The binder covers a mostly helical surface of the CATRA-Associated Small Protein domain-containing protein from Streptomyces, where a few hydrophobic side chains lie among many arginines. The target sequence may be just one domain of that protein, and the binder is an 83-residue minibinder.

Target: MSSLDSGKRVVRVLDRALTWEGTREDWKLVDDRLEQLSSAVSEGEPRSVLRAVVVLERALGQRAPVPITDGRPRPQGIPEPTRETVHRIWHLTGEPEPDTSAGASDGHQ

Starting binder: SERERELREKLRELEERYFKIVREIKRKAEEGASPEEYEELEDEAIDLLVEMVLVFMEMVKNGMITEEEQYDYRFFLYRILNQ

Predicted structure:
């Protein structure tokens, strides 16, 4: 992966995951893709990082090939363990996290 | 240039192969095929997406893609994900 965009592409897809909604099954897939991304970032191999990013982007944007019946499954926001994984990967990239204190403080009132 | 033409043709070929695989995956899913039957196809689709991004990045580095196209990274993914 090009050094110009590697960390920024990773954090962009992580930011999408933080605000994404999906079924429990969707989140299981996202968790698997996040583990692959974590491994790729830790190894620092650019192509592996790019592949893991693409795979995660697809999971977050994919139209489900298996229809979700309207009777039971409902989308939910990011589970707490998944959020912890996202922040861990974000930290590994060395990219700044979105400022939660400055912007969030004003937005919480 | 000849390199730009080659890269654009490669991108087109990758896109065509990707669409073929996605259609096959949809067909198998509609027929009730087990996930194992299209797992390999999904892996191939992922590899094609990776190759398309790599070609796109090379074209950006060589000034073959406008800043607008580069900034709209979603353009590339949007066309692929909305199949």

At the outset, the binder's second helix lies across target L50, V54 and V55 and forms salt bridges with target R47 and R51. All the complexes here are modelled, so structures and binding outcomes alike are predictions rather than measurements. Each step changes the working design, meaning the best binder so far, and is compared with it.

## Step 1: position 49

For L49→I, predicted binding to the target is higher. The leucine, on the binder's second helix, rests against target V54 and R58, while the isoleucine keeps only V54. Elsewhere, binder N82 comes up against target G61. The branched side chain may fit more neatly beside the valine. I49 enters the working design.

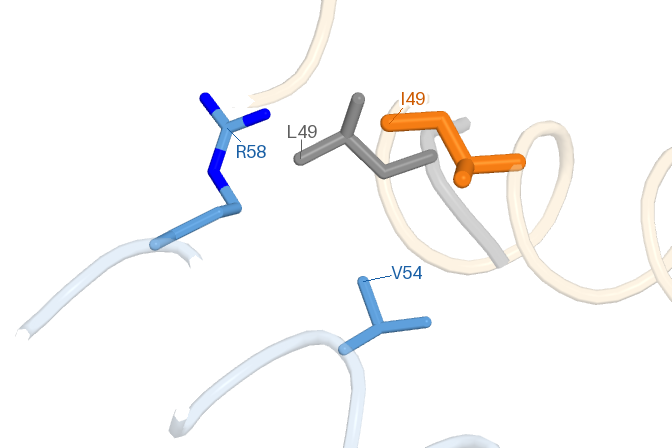
L49→I beside target V54 and R58, with the old side chain gray, the new one orange and target residues blue. The close-ups each come from a single predicted structure, whose polar contacts are dashed; the description keeps to bonds found in a majority of the models.

## Step 2: position 51

The predicted binding call for E51→G is no change. The glutamate leans on target R47 and forms a salt bridge with it, whereas glycine makes no lasting contact. That bridge seems dispensable in this form, and E51 stays.

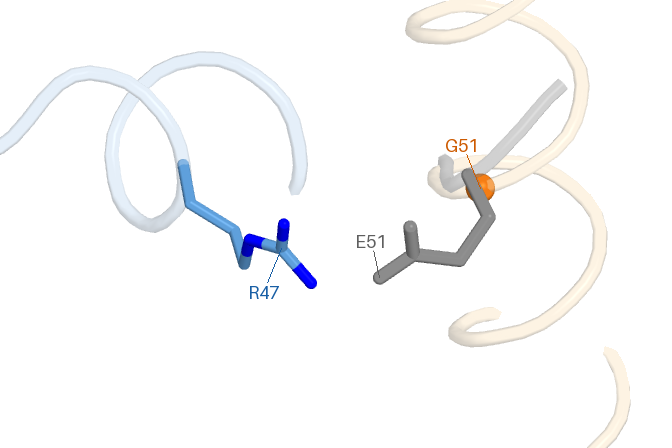
E51→G with target R47.

## Step 3: position 57

If the binder takes on M57→W, its predicted engagement with the target is preserved. The methionine, late in the second helix, lies against target D5 and R9. Tryptophan touches only D5, and binder N82 loses target G61. Extra hydrophobic bulk apparently offers little among these charged neighbours, so M57 stays.

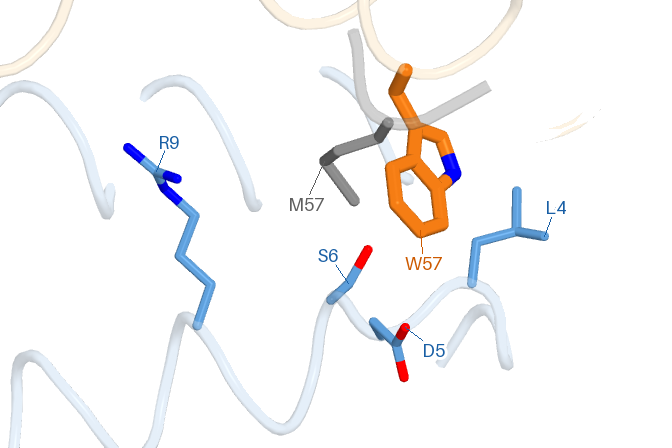
M57→W near target D5 and R9.

## Step 4: positions 53 and 61

For V53→Y/K61→L, predicted binding is lower. Binder V53 sits against target L50, but the tyrosine meets target R9 and V54 instead. Binder K61 only grazes target D5, and leucine finds no regular partner. Losing the L50 contact could be the cost, though the two changes cannot be separated. Neither is kept.

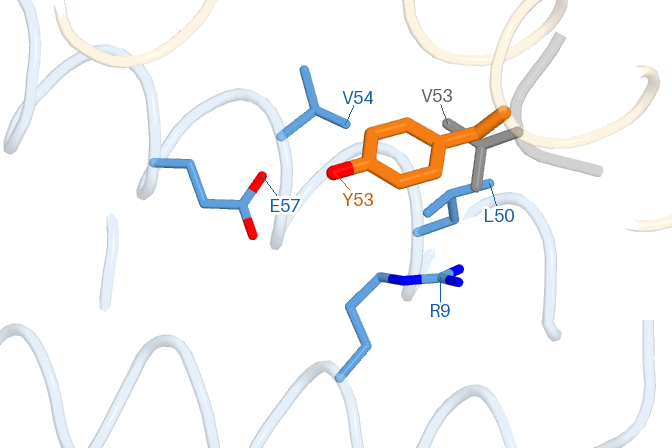
V53→Y among target R9, L50, V54 and E57.

## Step 5: positions 46 and 74

The computed call for I46→M/R74→S is a large loss. Beforehand, binder I46 nestles against target R51 and V55, and binder R74, on the third helix, sits near the like-charged target R12. Afterwards the model cannot place the binder reliably, so there are no new contacts to explain the loss or pin it on either change. Both are dropped.

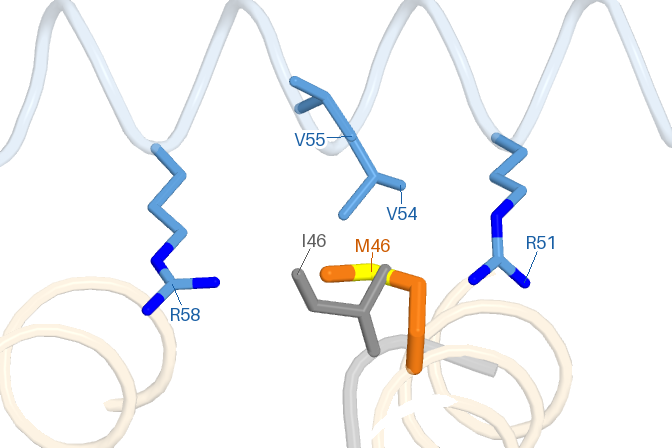
I46→M with target R51, V54, V55 and R58.

## Step 6: position 51

With E51→R, engagement is predicted to be impaired. The salt bridge to target R47 goes, and the arginine finds no partner. Binder I46 picks up target V54, but binder D47 loses its bridge to target R51, and binder V50 loses target R47. Since glycine is tolerated here, repulsion from the positive charge is the likelier problem. E51 remains.

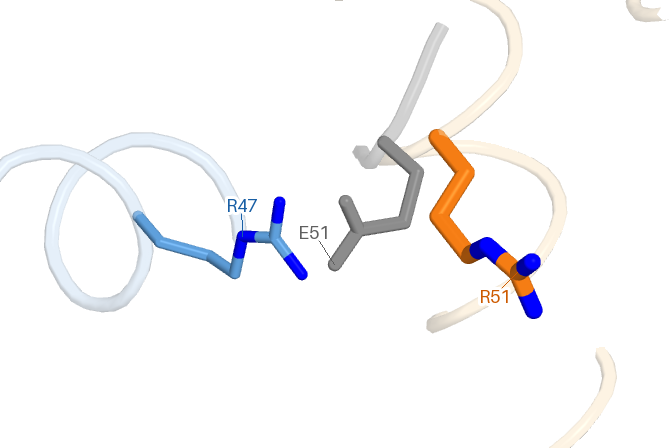
E51→R with target R47.

## Step 7: position 51

For E51→D, modelled binding is higher. Aspartate gives up the glutamate's packing against target R47 but keeps the salt bridge, and binder D47 now pairs with that arginine too. The shorter acid may hold R47 where both carboxylates can reach it. D51 joins the working design.

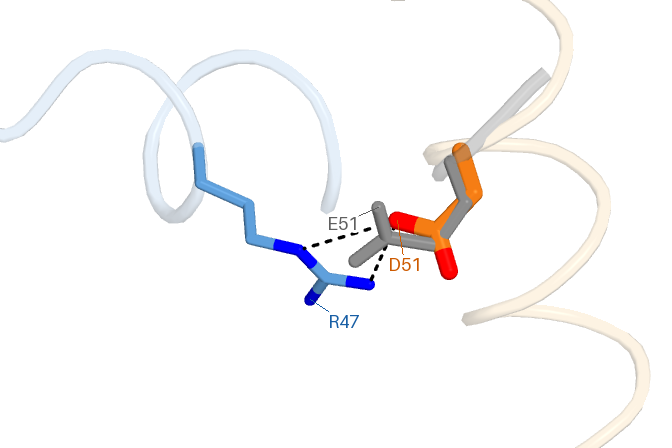
E51→D with target R47.

## Step 8: position 81

The predicted call for L81→E is a loss. The leucine, near the end of the binder's third helix, lies against target E57 and R58. Glutamate gives up that packing and puts its negative charge near target E57, which probably repels it. L81 is retained.

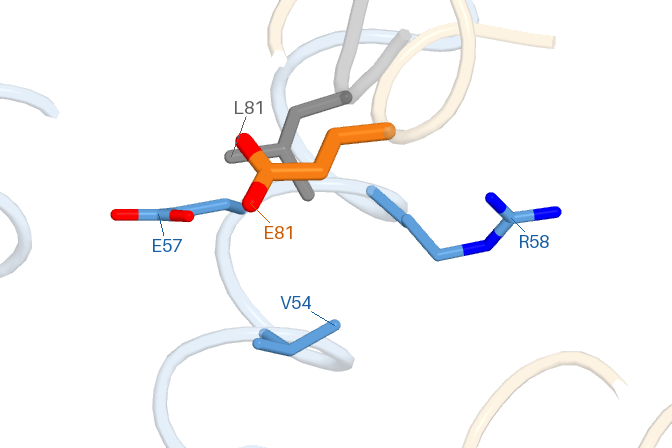
L81→E near target V54, E57 and R58.

## Step 9: position 74

If the binder takes on R74→K, engagement is expected to be preserved. The arginine is close to the positive target R12, while lysine has no persistent target contact. Binder D43 adds a backbone hydrogen bond with target R51, and binder I49 touches target R58, with no evident benefit. The working design keeps R74.

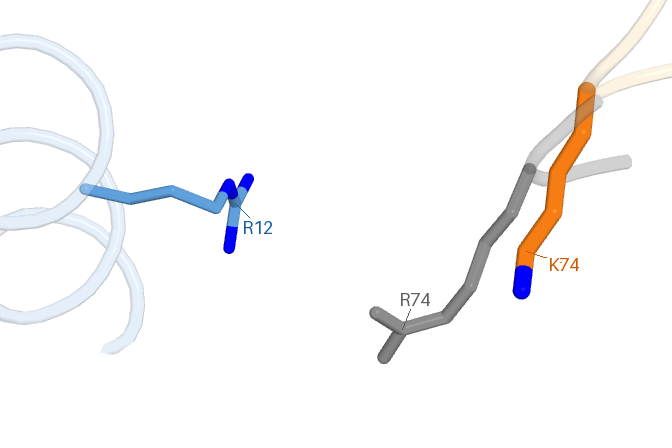
R74→K with target R12.

## Step 10: positions 54 and 74

For L54→H/R74→K, predicted binding is much lower. Binder L54 normally covers target L50, with binder R74 near target R12, but this variant has no dependable docked position. R74→K alone is neutral, which points to the histidine. Its rigid, polar ring may fit poorly against L50. The pair is discarded.

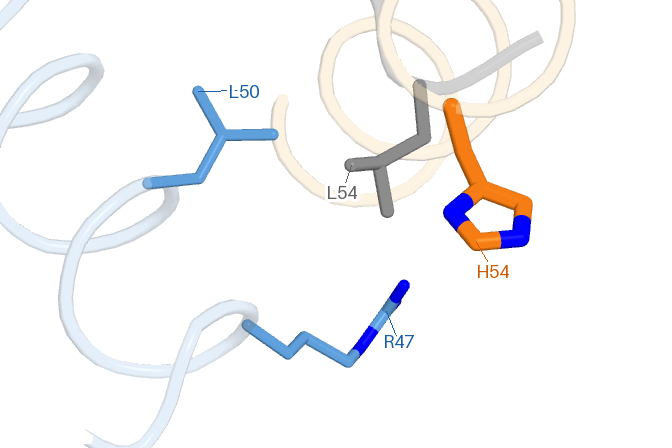
L54→H beside target R47 and L50.

## Step 11: position 46

The computed call for I46→A is a loss. Isoleucine fills the space among target R51, V54, V55 and R58, while alanine merely brushes the last three. Binder E42 gains a salt bridge to target R58, and binder M57 trades target D5 for L4. Meanwhile binder D47 loses its bridge to target R47, and binder N82 leaves target G61. A methyl group is probably too small for this spot, and I46 stays.

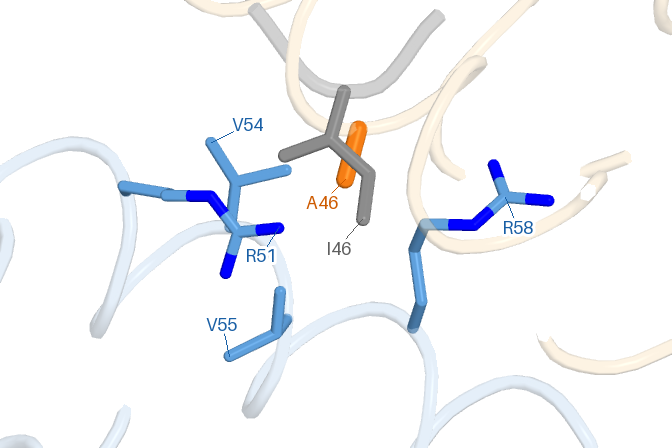
I46→A among target R51, V54, V55 and R58.

## Step 12: positions 74 and 81

With R74→Q/L81→M, predicted engagement is preserved. Glutamine removes the positive charge near target R12 without making a regular contact. Methionine only skims target V54, E57 and R58, where leucine sits firmly against the latter two. The effects could be small or could cancel. Neither change carries forward.

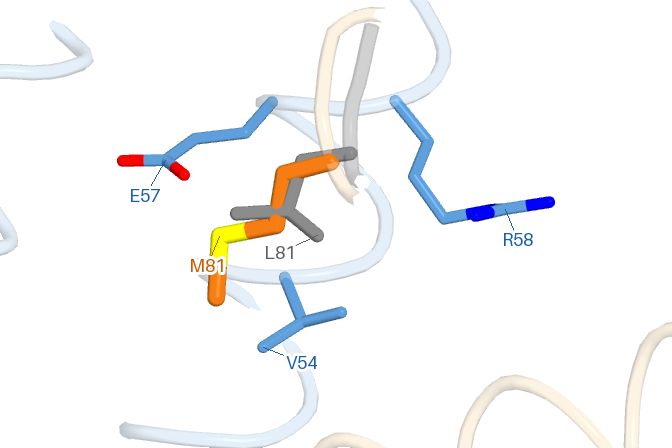
L81→M near target V54, E57 and R58.

## Step 13: positions 46 and 53

For I46→V/V53→I, modelled binding is higher. Binder V46 keeps target R51 and V55 but lets go of V54 and R58. Binder I53 keeps target L50 and lets go of R9. Target R58 now forms a salt bridge with binder E42 and meets binder I49. Shifting bulk along the helix may seat it better, though neither change can be credited alone. Both enter the working design.

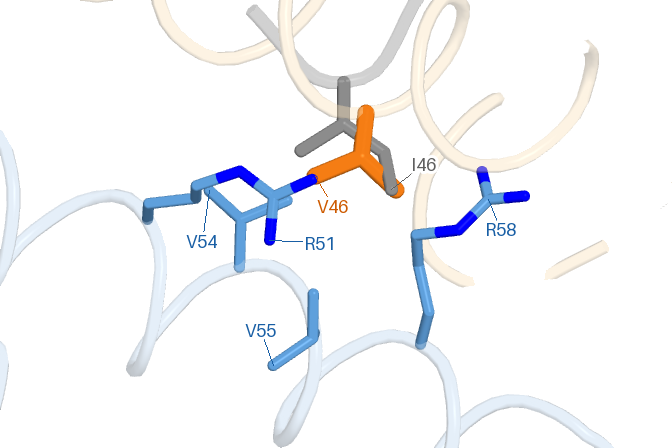
I46→V among target R51, V54, V55 and R58.

## Step 14: positions 46 and 61

The predicted call for V46→W/K61→E is a large loss. Binder V46 is tucked against target R51 and V55, whereas binder K61 hardly reaches target M1 and S2. The variant yields no trustworthy complex. Crowding by tryptophan is a plausible cause, but the charge reversal is not tested separately. Both are rejected.

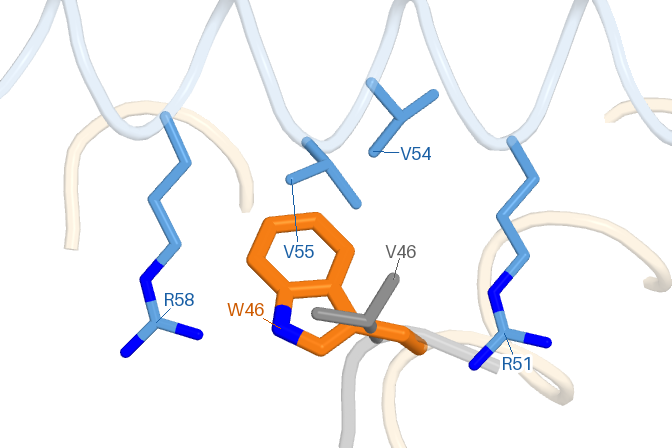
V46→W with target R51, V54, V55 and R58.

## Step 15: position 57

If the binder takes on M57→E, predicted engagement is enhanced. The methionine rests on target D5, while glutamate forms a salt bridge with target R9, and the binder shifts position. Binder Y71 now lies against target R12 and hydrogen-bonds to it, and binder R74 pairs with the target's own E57. In exchange, binder D47 loses its bridge to target R47, binder I49 leaves target R58, and binder N82 loses a hydrogen bond to target R16.

Complementary charge seems to offer what tryptophan's bulk does not, perhaps partly by bringing the third helix into better contact. The change is kept.

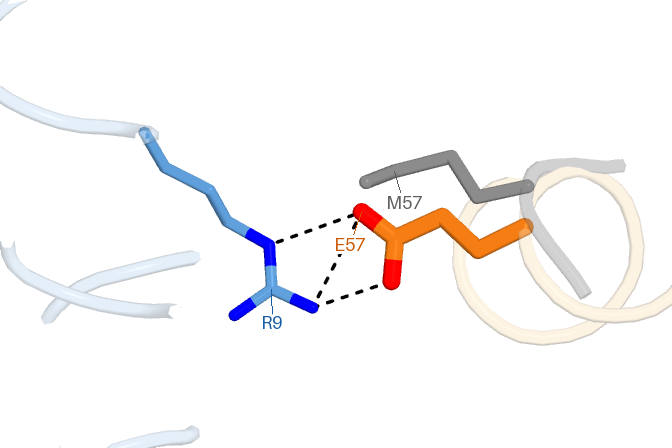
M57→E with target R9, the old binder laid onto the new pose.

## Step 16: position 54

For L54→E, predicted binding is steady. Leucine touches target M1 and L50. Glutamate loses M1, still lies against L50 and adds a salt bridge to target R47. Unlike histidine's ring, its flexible chain may cover the leucine while directing the polar end toward a partner. L54 stays.

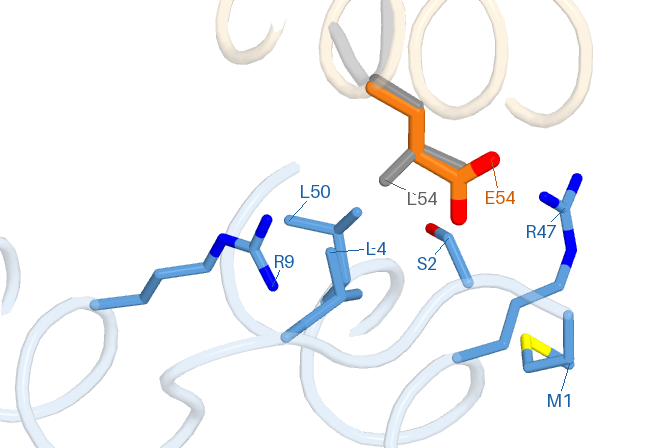
L54→E near target M1, R9, R47 and L50.

## Step 17: position 45

The computed call for A45→V is no change. Neither side chain at this second-helix position makes sustained contact with the target, which probably explains the result. A45 is retained.

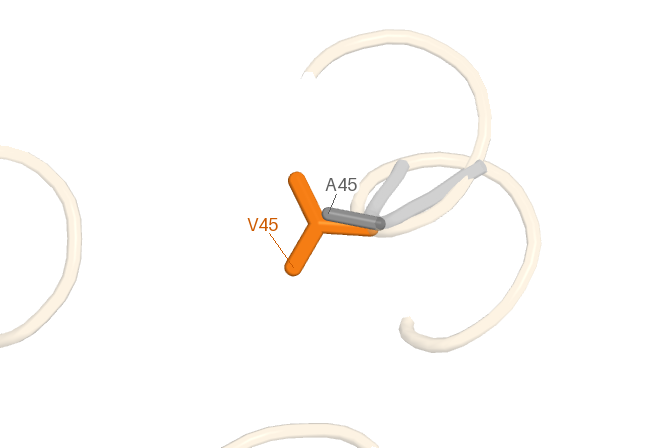
A45→V, with no target residue close enough to be drawn.

## What this target wants

The best design comes from step 15 and carries I46→V/L49→I/E51→D/V53→I/M57→E. It is predicted to bind far better than the starting binder, with a confidently modelled interface.

Final binder: SERERELREKLRELEERYFKIVREIKRKAEEGASPEEYEELEDEAVDLIVDMILVFEEMVKNGMITEEEQYDYRFFLYRILNQ

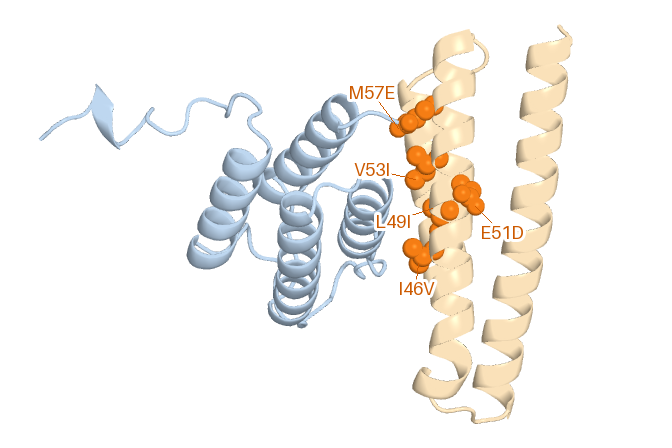
The whole final complex, with the target pale blue, the binder pale orange and side chains that differ from the start as orange spheres.

The predictions favor a compact aliphatic strip on the second helix. Binder V46, I49, V50, I53 and L54 cover target L50, V54, V55 and the stem of R51. Position 46 seems to need a medium, branched side chain, while 54 also accepts glutamate.

Around that strip, they favor acids facing arginines: binder D51 with target R47, binder E57 with target R9, binder D43 and D47 with target R51, and binder E42 with target R58. On the third helix, binder E67 and Y71 meet target R12, binder R74 pairs with target E57, and binder F75, Y78, L81 and N82 cover the area around target E57 and R58. Of these supporting positions, only 51, 57, 74 and 81 are varied here, so the rest are suggested by modelled contacts alone.

The predictions argue against arginine at binder position 51, glutamate at 81, alanine at 46 and histidine at 54. Methionine or tryptophan at 46 and tyrosine at 53 are also suspect, although each appears only alongside another change.